A binder for this site on a glyoxalase from Amycolatopsis had to solve a problem of mixed chemistry. Aromatic and aliphatic side chains lay on the target's strands, with charged groups among them and loops and helices around them. Covering the oily parts could mean burying polar groups that needed partners of their own.

Target sequence: MTILKTYARLWADDLDGTLPVLRELTGEEPHLRLAFERVELGAIGDFLVIAGPAAERAKYAHASATVLVDDLDEAEATLEASGATITTAKTAGPTGRFLYARHAGGAEAEYVEWTPDLVRRILG

Starting design, a 68-residue minibinder: SPLLSLITVAFALIAQEIKEKYENGEITPEEREEYLEFLEESRDFFLEHGEVEFAAMFFSLYEKVKNQ

The predicted pose of the binder on its target:
């Protein structure tokens, strides 16, 4: 099992107010930008910015990171053996699988396994 | 909802790529079948999880590609 990418989640009022400084800090352009429900999402470097009204972005604030792995079954086994709690059961969809886990110290993260095609398209 | 994090972004990214190819007339016969399956599965996934508005976006694109 290999971690392919780790995104630190950031919360903001809007993407246009946050992306410019992240471009300066990372030297990169966003590789994902889209609107979903009442928030906008922007991925740049190792950041995933969740932007929108405070009440709307707070819905996603329970997790501080999104971790992309190449084998979610192995990741789940490792998390459970370490004493982490699976807070959202492993769920499959057309683009891959995901789960949420809360680590023993209280930090919660999303663990994601994308299809190989999606990994190539987004991460290159 | 926790189901709407990064995996949801991946659905939207794929849909955007399909939409661009549809608008440019670049969808091959082989891609058309794959795209229709993806769009229908994505619609069903979001409906199953109560995301009616997002599901409608996938269905709208499905109908465009199907009628191409």

All structures here were computed, and every verdict on binding came from a prediction about the interface, with nothing measured. Each step mutated the running best, and its mutations were carried forward only if it became the new running best.

The first step was L4F+I7V+F54K. Binder L4, in the N-terminal loop, had touched target F36 and Y60; I7, in helix 1, target T95, G96 and F98; and F54, in helix 3, target F36. Predicted affinity increased greatly, and this became the running best. F4 reached target R9, F36, L41, I50 and Y60, and its backbone hydrogen-bonded to Y100. V7 made a backbone hydrogen bond to target T95, and K54 a salt bridge with target E37. Better pocket filling and charge pairing may both have helped, though their shares could not be separated.

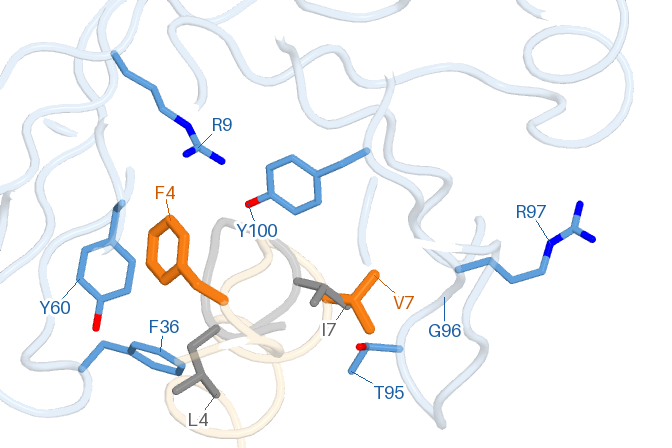
L4F and I7V near target R9, F36, Y60 and T95, with old side chains gray, new ones orange and target residues blue. The close-ups each come from a single predicted structure, whose polar contacts are dashed; the text counts only contacts that most of the models share.

F4Y added a hydroxyl to the ring lying among target R9, F36, L41, I50 and Y60. The design was predicted to bind much more weakly. Y4 kept the backbone bond but packed only against target K59 and Y60, suggesting that the largely oily pocket could not accommodate the hydroxyl.

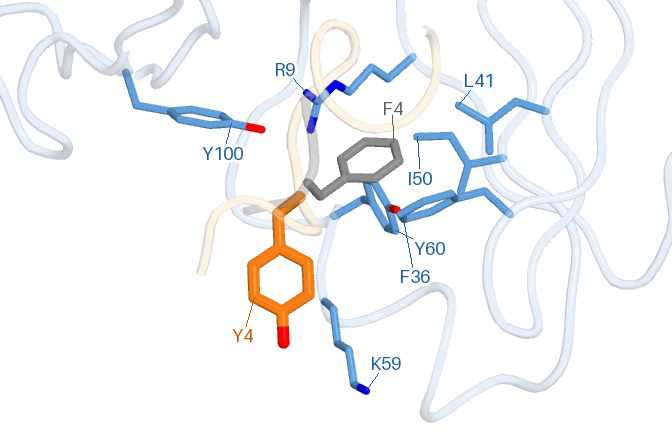
F4Y with target R9, F36, L41, I50, K59 and Y60.

L6V shortened a helix 1 residue that touched target Y7, L48, T66, V112 and W114, with backbone bonds to E110 and W114. By the model, binding became far less likely. Valine lost target Y7, L48 and the bond to W114, probably for lack of reach.

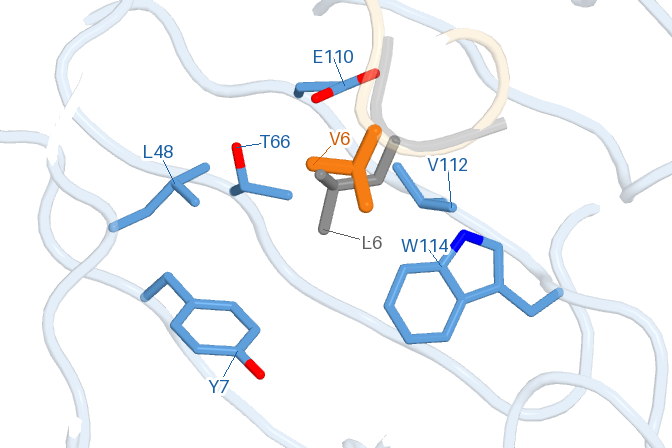
L6V with target Y7, L48, T66, V112 and W114.

S5Q replaced a loop serine that rested on target F98 and hydrogen-bonded to E110. Predicted affinity decreased. The binder shifted, Q5 made only glancing contacts, and binder F4 lost much of its pocket. The longer side chain apparently did not fit where serine had.

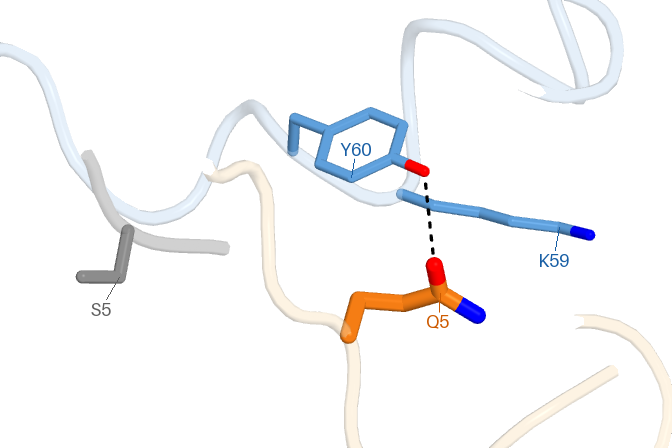
S5Q near target K59 and Y60, with the old binder laid onto the new pose.

F4I+S5V+L13F changed the pocket ring, the serine bonded to target E110, and a helix 1 leucine touching target L32. This design was predicted to bind more weakly. F13 spread across target L32, L34, R121 and I122, but the binder moved, leaving I4 without a stable contact and V5 against target Y60. The losses in the loop plausibly outweighed the added packing.

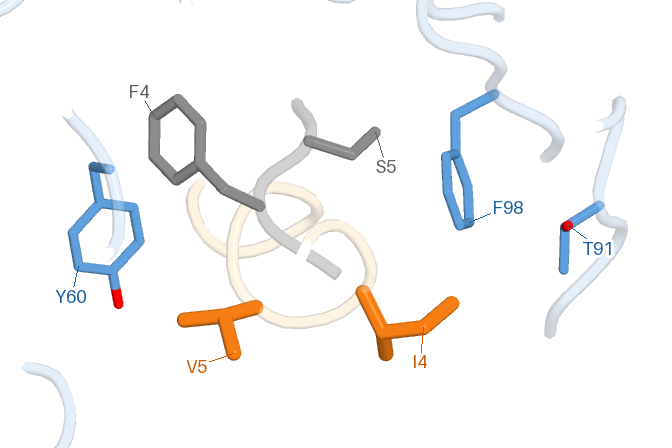
F4I and S5V with target Y60, T91 and F98, the old binder laid onto the new pose.

L6Q put an amide in place of the leucine nestled among target Y7, L48, T66, V112 and W114. Predicted affinity fell sharply. Both backbone bonds survived, but packing shrank to target V112 and W114. Together with L6V, this suggested that the position needed both length and hydrophobicity.

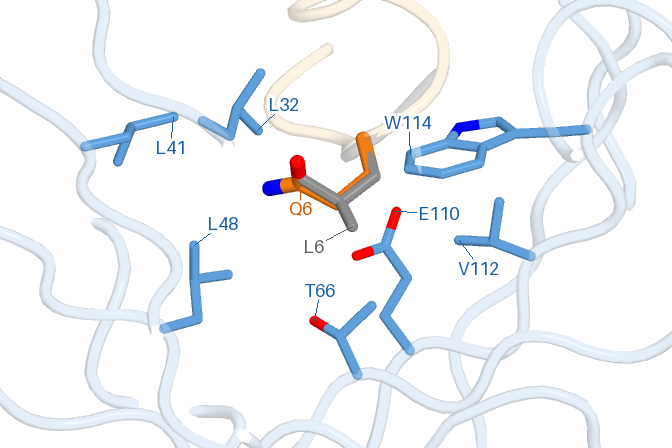
L6Q with target L48, T66, E110, V112 and W114.

Next came S1M+V7I+T8V. Binder S1 had only grazed the target, V7 lay along target G96, R97 and F98, and T8 touched target F36. The model rated this design much less likely to bind. M1 found no lasting partner, I7 added packing on target T95, and V8 stayed on F36. Binder V9 lost target F36 and L41, hinting that helix 1 sat less well, but no single mutation could be blamed.

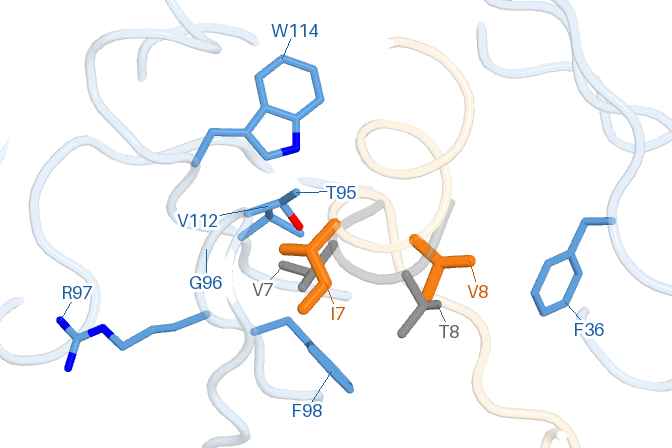
V7I and T8V with target F36, T95, G96, R97 and F98.

In A12F+E41L+S42H, binder A12 had brushed target L34 and F36, while in helix 2, E41 packed against target P94 and S42 just reached it. Predicted affinity went down. F12 met target F36 and H42 met P94, but the binder's new L41 hardly touched P94, and its T8 and F38 each lost a contact. The bulkier residues may simply have displaced existing packing.

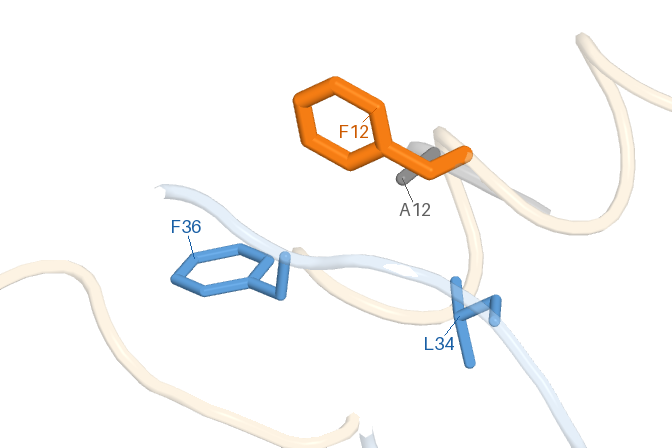
A12F with target L34 and F36.

L13V trimmed the leucine lying on target L32. Much weaker binding was predicted. V13 only skimmed target L32 and L34, and binder L6 and V9 lost contacts too. Valine was probably too short to support this stretch of helix, and its branching also suits helices less well.

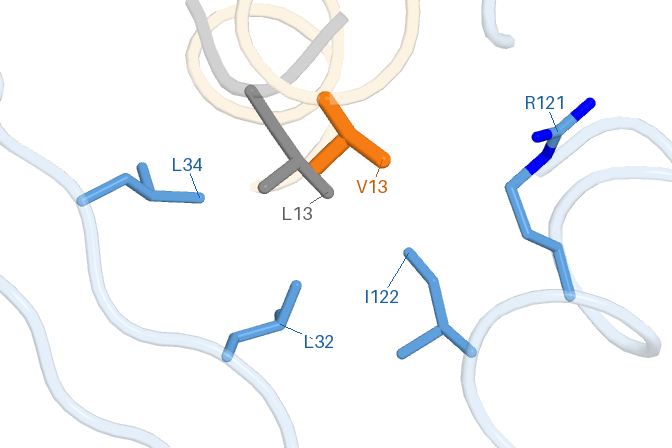
L13V with target L32, L34, R121 and I122.

F4Q exchanged the ring between target F36, L41, I50 and their neighbors for a polar chain. The design was far less likely to bind, by the model. Q4 kept the backbone bond to target Y100 but packed only on K59, and the binder shifted, loosening its L6. That bond evidently could not substitute for a filled pocket.

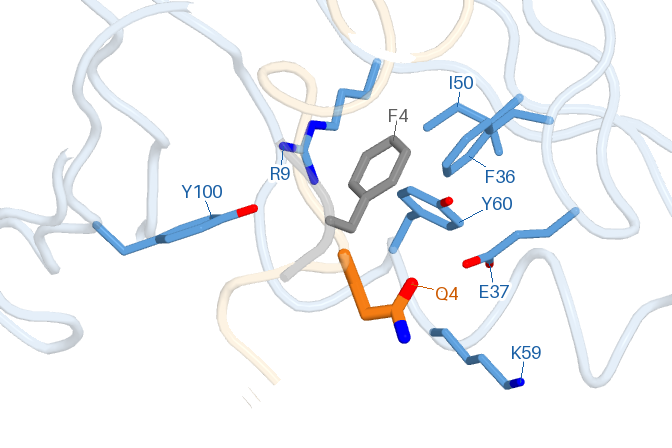
F4Q with target R9, F36, I50, K59, Y60 and Y100.

S1T+F4V+L6Q altered the loosely held first residue, the ring beside target F36 and the leucine beside target W114. Predicted affinity dropped steeply. In a shifted pose, T1 and V4 had no consistent contacts, Q6 moved to target Y100, and binder S5 lost target E110. Removing both hydrophobic anchors likely left little to locate the loop.

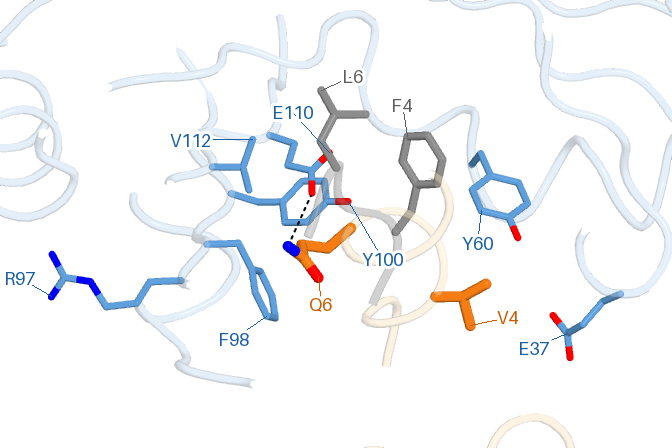
L6Q and F4V with target Y60, F98, Y100 and E110, the old binder laid onto the new pose.

F45L replaced a helix 2 ring that covered target T91, A92 and G93. The result was predicted to bind far more weakly. L45 made no steady contact. Small target residues leave the backbone exposed, and a broad, flat ring probably reached that surface better than leucine could.

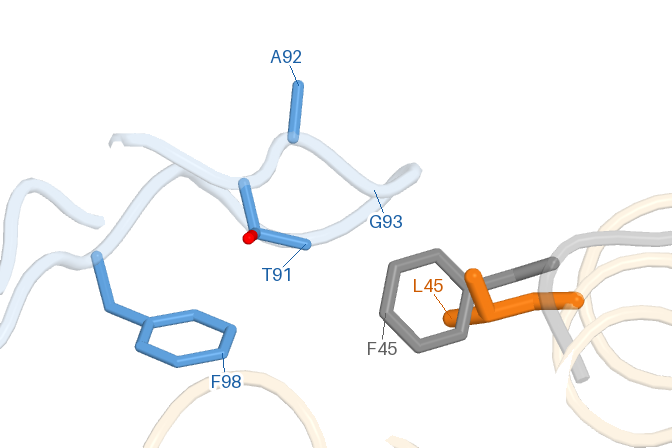
F45L with target T91, A92, G93 and F98.

S5F put a ring where serine had touched target F98 and bonded to E110. Predicted affinity decreased greatly. F5 took over the pocket of target R9, F36, L41 and I50, while binder F4 moved out toward target F98. The two rings seemed to compete for one site, at the cost of the serine's hydrogen bond.

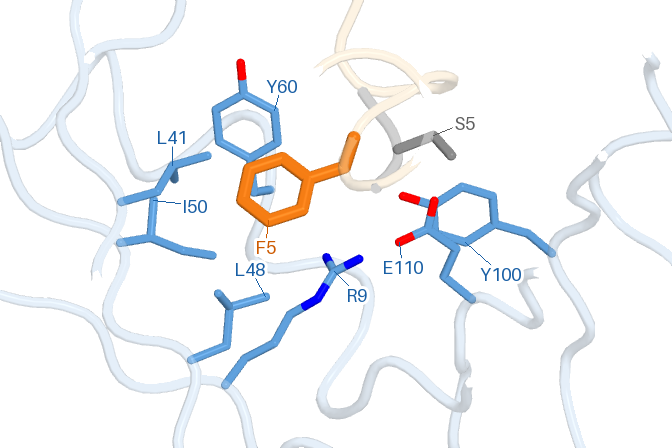
S5F with target R9, L41, L48, I50, Y60 and E110.

S1D+A10V+L13F changed the barely engaged N-terminus, an alanine on target T95 and the leucine on target L32. By the model, binding became less likely. D1 had no stable partner, V10 packed against target W114 and L118, and F13 against L34. Binder L6, T8 and F11 each lost a contact, so the added bulk may have unsettled helix 1.

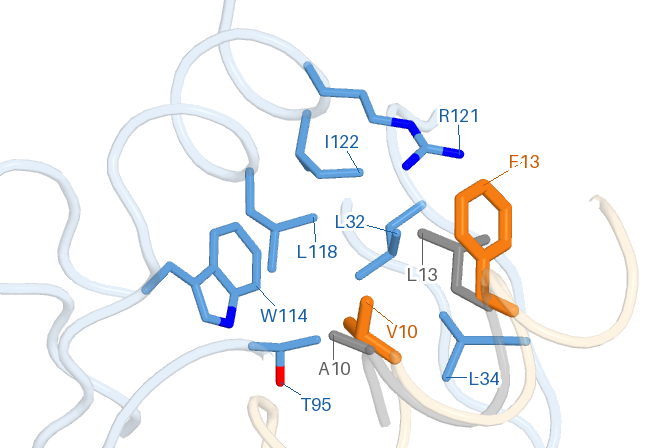
L13F and A10V with target L32, L34, T95, W114 and L118.

L3W enlarged a loop residue that just brushed target F98. Predicted binding weakened greatly. W3 packed against target T91 and F98, and binder F11 lost target G93, changes that did not explain so large a drop.

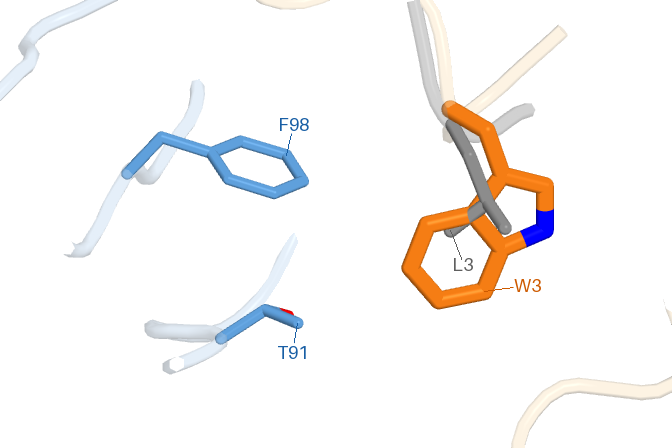
L3W with target T91 and F98.

L3F tried a smaller ring at the same light contact with target F98. This design was also much less likely to bind, by the model. F3 packed on target F98, while binder F11 lost target G93 and L13 lost target L32. The cause was unclear, but neither aromatic residue had turned extra local contact into a benefit.

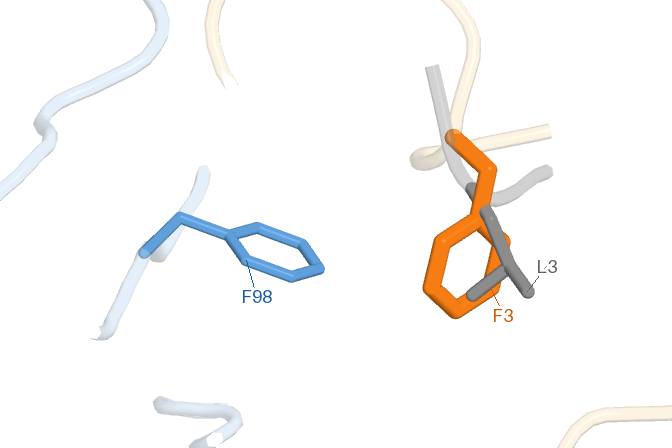
L3F with target F98.

F11M replaced a helix 1 ring lying against target G93, P94 and T95. The design was predicted to bind more tightly and became the running best. M11 kept target P94 and T95, binder A12 gained target F36, and binder F38 lost T95. Flexible methionine may have let the helix settle better against the target loop, although the contacts changed little.

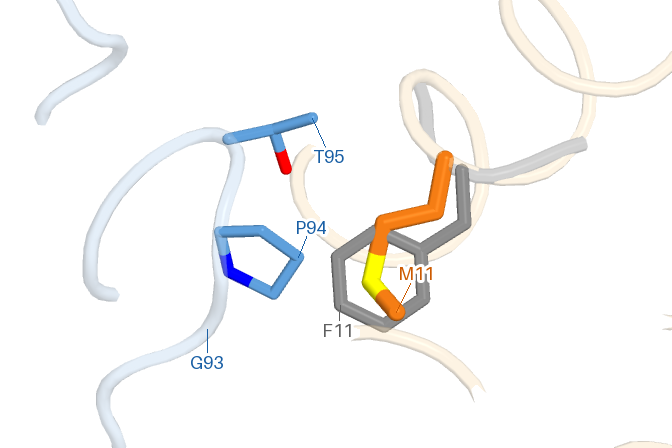
F11M with target G93, P94 and T95.

F4L+V7I+M11Y restored two starting residues and changed the new methionine. Binder F4 had filled the pocket around target F36, V7 lay along target G96 to F98, and M11 touched target P94 and T95. Predicted affinity fell a long way. I7 and Y11 kept their positions' contacts, but L4 lost target R9, L41 and I50. The underfilled pocket was the likeliest cause, though it was not tested alone.

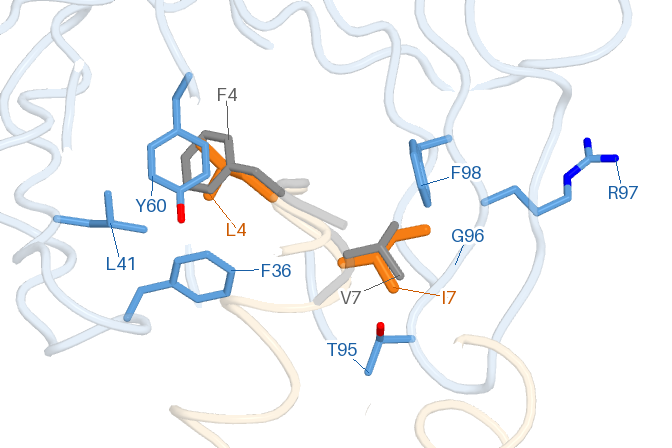
V7I and F4L with target F36, L41, Y60, T95 and F98.

V7N+E17R+F45M changed the valine beside target F98, a helix 1 glutamate salt-bridged to target R121, and the ring over target T91 to G93. Weaker binding was predicted. N7 hydrogen-bonded to target W114 and the R97 backbone but lost F98, R17 had no steady contact, and M45 touched only target G93. The new bonds apparently did not repay the lost packing and charge pair.

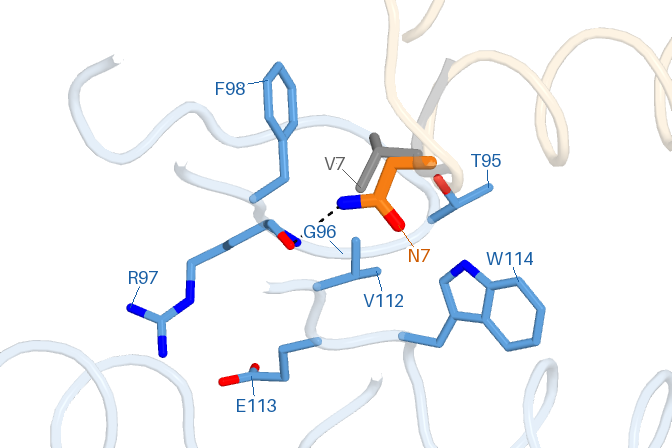
V7N with target T95, G96, R97, F98 and W114.

The best design overall carried L4F+I7V+F11M+F54K. It had a confidently modelled interface and was predicted to bind far more tightly than the start.

Final design: SPLFSLVTVAMALIAQEIKEKYENGEITPEEREEYLEFLEESRDFFLEHGEVEKAAMFFSLYEKVKNQ

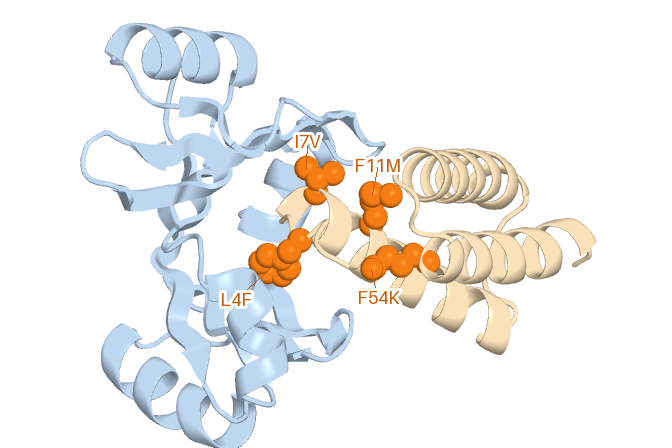
The final complex, with the target pale blue, the binder pale orange and side chains that differ from the start as orange spheres.

For this target, the predictions favored an interface built on binder positions 4 to 6: phenylalanine in the pocket around target F36, L41 and I50, a small serine bonding to target E110, and leucine against target V112 and W114. They also favored leucine at binder position 13, flexible methionine at 11 beside target P94, and a flat ring at 45 over target T91 to G93. Valine at binder position 7, E17 opposite target R121 and K54 opposite target E37 belonged to the best design, but were never tested singly.

The changes to avoid, by the model, were smaller or more polar residues at binder positions 4 and 6, larger ones at 5, and aromatic rings at 3. Extra contacts around the edge tended to accompany weaker predicted binding when they came at the expense of packing already in place.